Nanobody design against a bacterial DUF2958 domain-containing protein

Target sequence: MKLMTKELEKRFAEVGDQSQSSNPLIIAKFFAPSHSATWYATELDVENSICFGYVTGLAFDEWGTFSITELESLQLPFGLHVERDRFFKEIRFKELIKEQDIDLEHY

Starting nanobody (VHH), numbered sequentially along the chain rather than by an antibody scheme: QVQLVESGGGLVQVGGSLRLSCVVSGSTFSKYAVGWYRQAPGKRREMVADITPSGRTFYAGSVKGRFTISRDNAKKTSYLQMNNVKPEDTGVYYCRLAGIDSYWGQGTQVTVSS

Computed backbone of the complex, before any changes:
């Protein structure tokens, strides 16, 4: 399943480099439907299909890079795959974490 | 088989500098983002810096302006230049090749002393 769209690529380009921000804008959300894993993307290296962002629901919640191509290749149980949240609305990172505080658990 | 080996850790005085290296052997280094992470005793591991195959860099706010990540694809090596180090920079530093099955090194200790 394709996780990136031309519209998202344009939006990542419009927002651009967020490395100077302590509160970057999260532009896209990808998730594993059968699992708790969620990838929140703030920047895109379009040439290599690599995002920078915040990953939750694995062993650790942490910032890092992740490959869109590798996420698209994941085979989950029951024929499921990683999906793009089509209803996701852009949100600042600190706002996202504030919304998550009511359900925060240690990994 | 991919293997990552960090080196260059050690004791450094506050305000000093240290350069860490991560040498990668195995498959294609040039296709992966490389990250540096650190973990102090009793604390969660945190991202310090990350660099994409094309050279785009990302830094934790606590190290921006003081640390510089770089890569040399020909040598399959990533460097973390640590300047103006602080006591809170103390910890074990790990390099990572980002992927579905992320590859990690064994770590190198950095200790900042006053």
């Amino acid at each position: 399943m394709k996780l990136m769209t031309k519209e998202l690529e344009k939006r990542f380009a419009e927002v651009g480099d967020q490395s100077q921000s302590s509160n970057p804008l999260i532009i896209a959300k990808f998730f594993a439907p059968s699992h708790s894993a969620t990838w929140y993307a703030t920047e895109l290296d379009v040439e290599n299909s690599i995002c920078f962002g915040y990953v939750t629901g694995l062993a650790f919640d942490e910032w890092g890079t992740f490959s869109i191509t590798e996420l698209e290749s994941l085979q989950l149980p029951f024929g499921l795959h990683v999906e793009r949240d089509r209803f996701f609305k852009e949100i600042r990172f600190k706002e996202l974490i504030k919304e998550q505080d009511i359900d925060l658990e240690h990994y | 088989q991919v293997q990552l080996v960090e080196s260059g850790g050690g004791l450094v005085q506050v305000g000093g500098s240290l350069r860490l290296s991560c040498v990668v052997s195995g498959s294609t280094f040039s296709k992966y983002a490389v990250g540096w992470y650190r973990q102090a005793p009793g604390k969660r591991r945190e991202m310090v810096a990350d660099i994409t195959p094309s050279g785009r860099t990302f830094y934790a706010g606590s190290v921006k302006g003081r640390f510089t990540i770089s890569r040399d694809n020909a040598k399959k090596t990533s460097y973390l230049q640590m300047n103006n180090v602080k006591p809170e920079d103390t910890g074990v530093y790990y390099c990572r090749l980002a992927g579905i099955d992320s590859y990690w090194g064994q770590g190198t200790q950095v200790t900042v002393s006053s």

All structures and changes in binding described here were predicted by computation, and none was measured.

The first design combined T52->V and P53->I in the binder's CDR2, and it ranked far lower than the starting nanobody. T52 had hydrogen-bonded to the target's D45 and rested against it, while P53 had sat against target N48 and I50. The variant could not be placed on the target with confidence, so there were no new contacts to compare. Valine lacks threonine's hydroxyl and isoleucine lacks proline's backbone-restraining ring, so either mutation could have been responsible. The starting nanobody remained the working design.

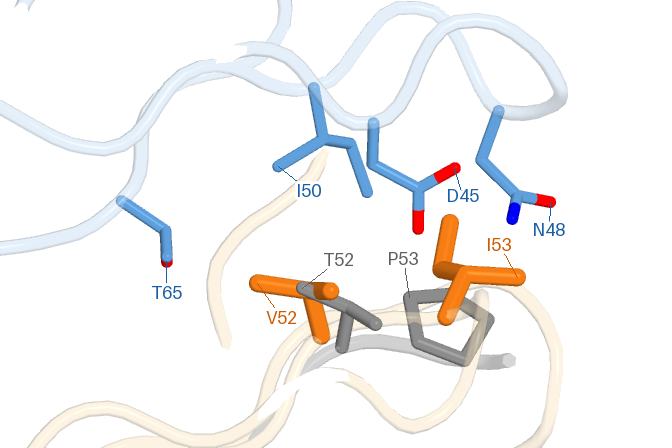
T52->V and P53->I laid onto the earlier pose, with old side chains in gray, new ones in orange and target D45, N48, I50 and T65 in blue. These views use one predicted model apiece and draw its polar contacts as dashes; some don't hold up in repeat predictions, and the text doesn't count them.

With I100->V in CDR3, computed binding stayed about level. Isoleucine had lain against target E70 and L74, with its backbone hydrogen-bonded to E70. Valine kept all of this and also touched target L71, while framework residue K64 lost its contact with target Q20. A backbone hydrogen bond does not need a particular side chain, and the smaller hydrophobic residue apparently suited the neighboring leucines just as well. The mutation was not kept.

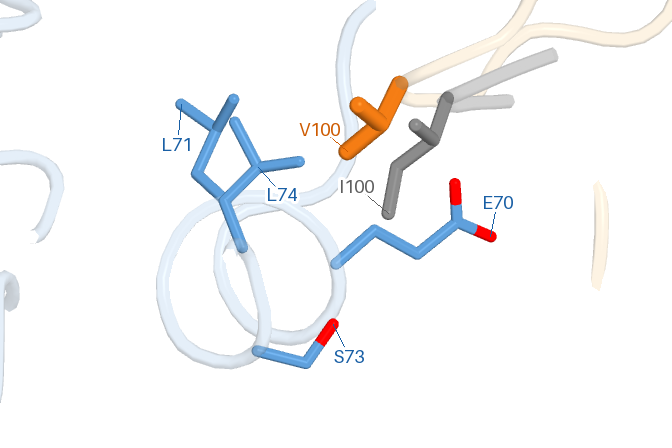
I100->V beside target E70, L71, S73 and L74.

P53->R was predicted to bind far worse. The compact proline had fitted against target N48 and I50, whereas the arginine variant had no reliable pose. A long, flexible, charged side chain may have been a poor fit for that spot, or the loop may have needed proline to hold its shape. The working design kept P53.

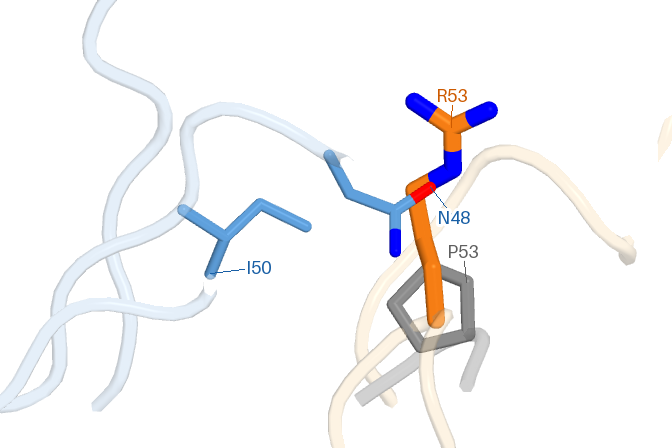
P53->R laid onto the earlier pose, near target N48 and I50.

Computed binding went down with S54->F, at the next position in CDR2. Serine had formed a hydrogen bond with target D45, but phenylalanine only grazed target E47 and N48. The likely cost was the exchange of a hydroxyl for a large nonpolar ring, which had little to gain among acidic and polar neighbors. This mutation was dropped too.

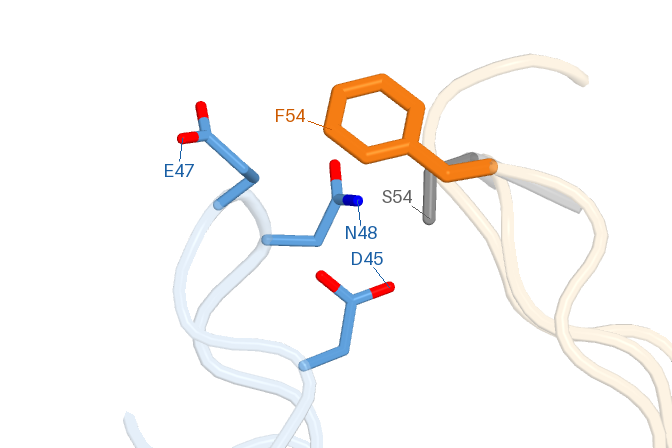
S54->F with target D45, E47 and N48.

A design pairing F58->V in CDR2 with I100->V ranked lower, and the nanobody sat on the target in a different pose. The F58 ring had lain across target E43, F52 and T65, whereas V58 met target I50 and T65. V100 had moved away from target E70 and L74 and rested on target F93. Because I100->V had been neutral alone, the loss of the ring was the likelier cause, although F58->V was not tested separately. Neither mutation was retained.

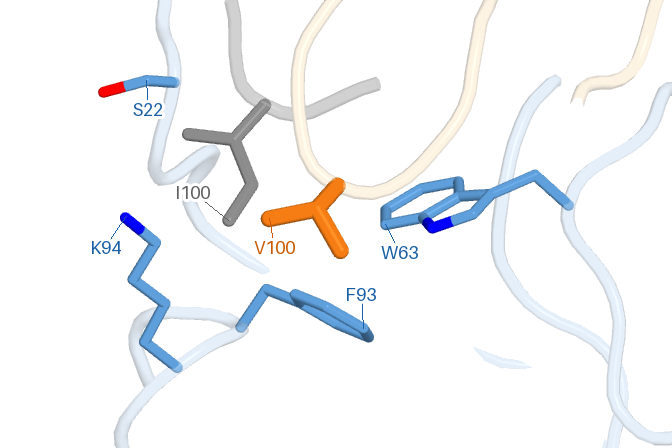
I100->V with the old binder laid onto the new pose, near target S22, W63, F93 and K94.

I100->L made no appreciable difference to the ranking. Leucine reproduced isoleucine's backbone hydrogen bond to target E70 and its packing against E70 and L74. Together with the valine result, this suggested that the site accepted aliphatic side chains with little regard for their branching. The working design kept I100.

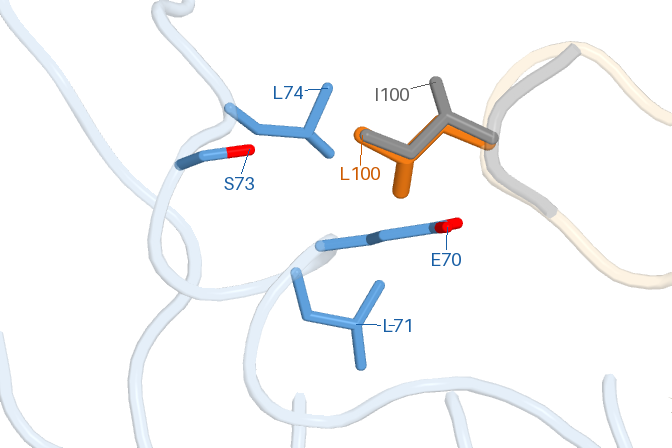
I100->L beside target E70, L71, S73 and L74.

The design carrying T52->A ranked far lower and was discarded. Threonine had both hydrogen-bonded to and packed against target D45, and with alanine no dependable binding pose emerged. Alanine has neither the hydroxyl nor the branched shape of threonine, so the result pointed to T52 as an anchor without showing which feature mattered more.

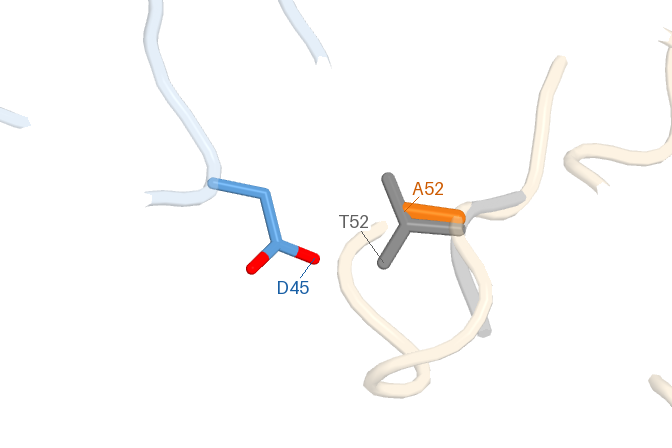
T52->A laid onto the earlier pose, next to target D45.

F58->I, made alone, was predicted to bind worse, and the pose again shifted. Isoleucine gave up the ring's contacts with target E43 and F52 and lay against target I50, T65, F66 and S67 instead. Hydrophobicity alone was evidently not enough here. A flat aromatic side chain probably bridged this part of the target's strands in a way that a branched one could not, and F58 stayed in the working design.

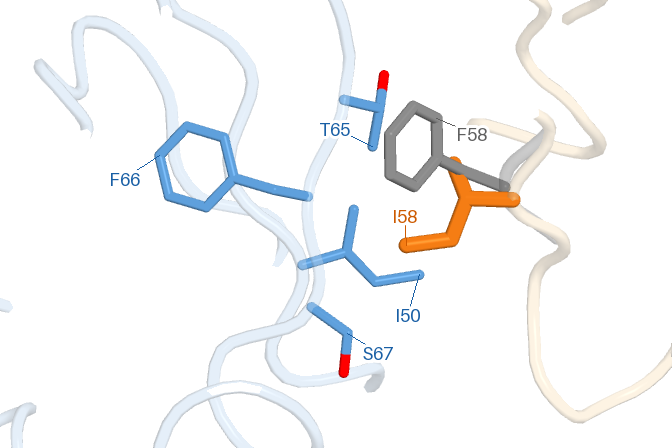
F58->I with the old binder laid onto the new pose, near target I50, T65, F66 and S67.

Computed binding went up with D50->N in CDR2. The aspartate had packed against target T65 and hydrogen-bonded to both its side chain and its backbone. Asparagine kept the packing and the side-chain bond but lost the backbone bond, so the contacts did not account for the gain. One plausible reason was charge: asparagine is nearly the same shape but neutral, and should be easier to bury against a face bearing acidic residues such as target E43 and D45. This became the working design.

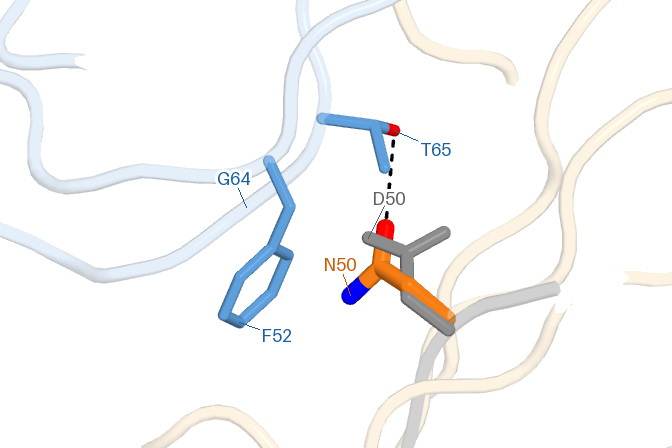
D50->N with target F52, G64 and T65.

Next came Y32->W in CDR1 together with S54->N, and this design ranked lower than the working design. Tryptophan packed against target E70, which tyrosine had only brushed. Asparagine, however, lost serine's hydrogen bond to target D45 and made just faint contact with D45, E47 and N48. Binder F58 also lost touch with target T65. The missing hydrogen bond echoed the S54->F result, but the effects of the two mutations could not be separated, and both were set aside.

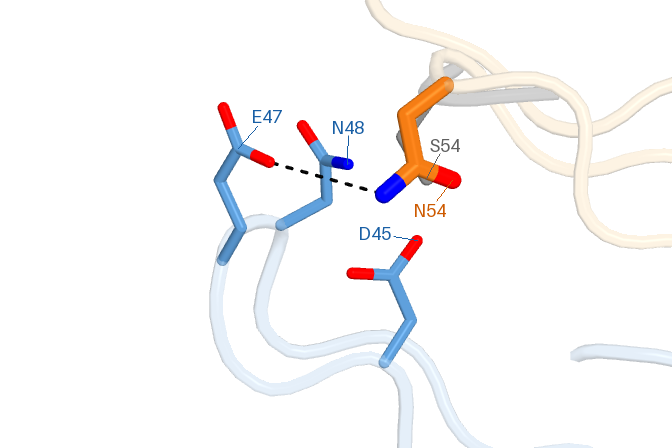
S54->N with target D45, E47 and N48.

S54->T left computed binding essentially unchanged. The hydrogen bond at this position switched from target D45 with serine to target N48 with threonine. Unlike phenylalanine and asparagine, threonine kept a small hydroxyl-bearing side chain, and either partner seemed to serve. The working design kept S54.

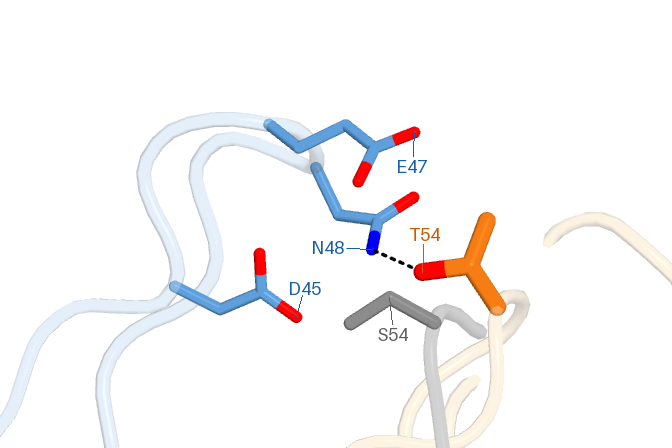
S54->T with target D45, E47 and N48.

A design with N50->D, P53->Q and S54->N was predicted to bind far worse and could not be given a trustworthy pose. In the working design, N50 had engaged target T65, P53 had rested on target N48 and I50, and S54 had bonded to target D45. The mutations restored the less favored aspartate, removed the proline and took away the hydroxyl all at once. Any of these could have contributed, and none was carried forward.

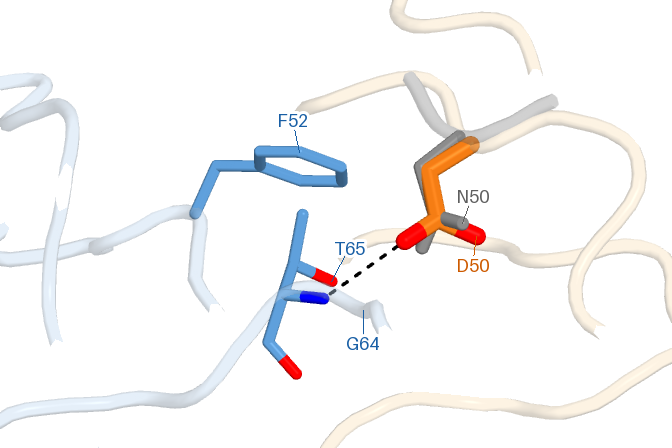
N50->D with target F52, G64 and T65.

Combining S54->T and F58->I with G99->S in CDR3 sent computed binding far down. T54 again bonded to target N48 in place of D45. I58 held on to target F52 but lost the ring's contacts with E43 and T65, and binder T52 no longer packed against target D45. Serine at 99, like glycine before it, only skimmed target E70. F58->I had already been unfavorable alone and probably contributed, though losing glycine's flexibility may have added to the drop. The working design was unchanged.

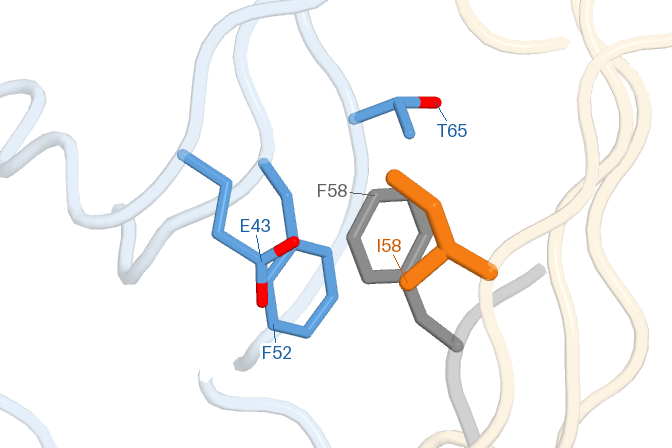
F58->I with target E43, F52 and T65.

P53->I on its own ranked far lower and was rejected. Where proline had met target N48 and I50, the isoleucine variant yielded no credible pose. This mutation therefore did not need T52->V, its partner in the first design, to be damaging. Since a hydrophobic replacement fared as poorly as arginine, the position probably depended on proline's compact ring or its hold on the CDR2 backbone.

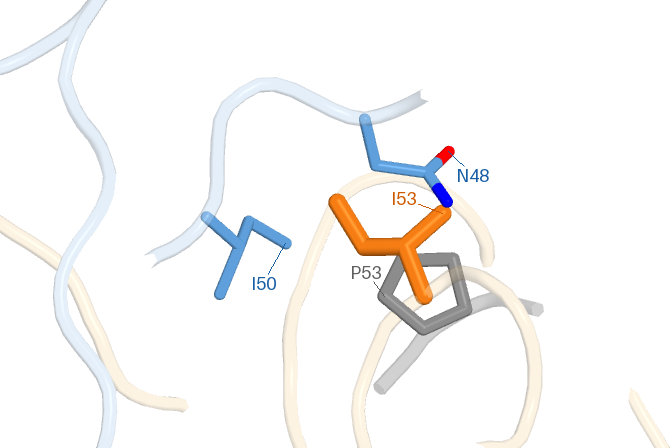
P53->I laid onto the earlier pose, near target N48 and I50.

F29->D and Y32->Q in CDR1, together with S54->T, produced a design that ranked higher. Position 29 had no persistent target contact before or after, and glutamine at 32 gave up tyrosine's light touch on target E70. T54 bonded to target N48 instead of D45, and binder I100 lost a contact it had been making with target L71. These contacts did not explain the improvement. S54->T had been neutral alone, so an indirect effect of the CDR1 mutations was possible, but neither was isolated. All three entered the working design.

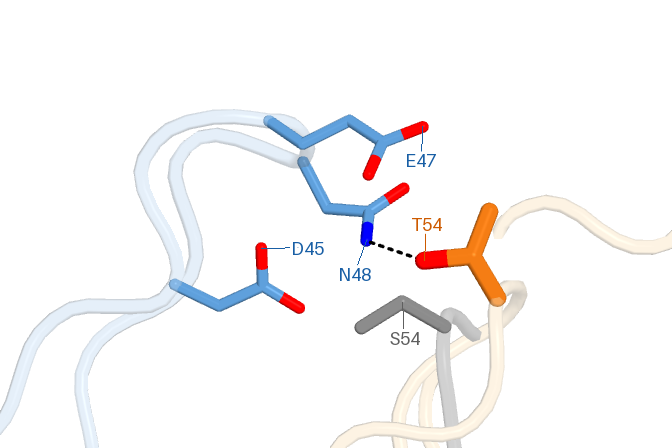
S54->T with target D45, E47 and N48.

With V34->M in CDR1 and D101->L in CDR3, the design was predicted to bind better. Neither new side chain made steady contact with the target; V34 had made none either, and D101 had been only marginally in touch with target E70. Elsewhere, binder R96 gained a hydrogen bond to the backbone of target T65, and I100 regained target L71. Removing a negative charge near E70 may have eased repulsion, or either mutation may have adjusted how the loops sat. Both were kept, with neither given the credit alone.

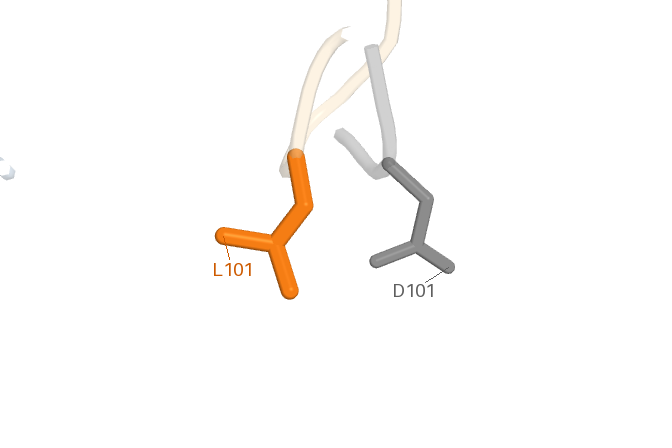
D101->L, with no target residue close enough to be drawn.

This was the best design overall, and it ranked far higher than the start, with a confidently predicted interface. It carried F29->D, Y32->Q, V34->M, D50->N, S54->T and D101->L.

Final sequence: QVQLVESGGGLVQVGGSLRLSCVVSGSTDSKQAMGWYRQAPGKRREMVANITPTGRTFYAGSVKGRFTISRDNAKKTSYLQMNNVKPEDTGVYYCRLAGILSYWGQGTQVTVSS

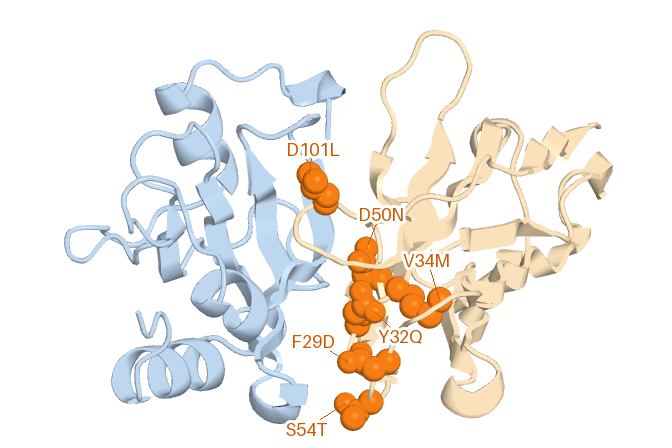
The final complex, with the target in pale blue, the binder in pale orange and the side chains that differ from the start as orange spheres.

Against this target, the predictions favored an interface built around the binder's CDR2: a neutral amide at 50 against target T65, threonine at 52 on target D45, proline at 53 against target N48 and I50, serine or threonine at 54 to bond with target D45 or N48, and phenylalanine at 58 across target E43, F52 and T65. In CDR3, isoleucine, valine and leucine all suited position 100 beside target E70 and L74, and R96 bonded to target T65 in the final design.

Other contacts were never tested by mutation. These included salt bridges from binder R45 and R56 to target E62 and E43, the hydrogen bond from binder Y37 to the backbone of target W63, and the packing of binder M47 on target F52 and W63. The predictions disfavored replacing P53, shrinking T52 to alanine, putting a bulky nonpolar ring at 54, swapping F58 for a branched aliphatic residue and keeping a negative charge at 50. Further predicted gains came from grouped mutations largely outside the direct contacts, whose individual contributions remained unresolved.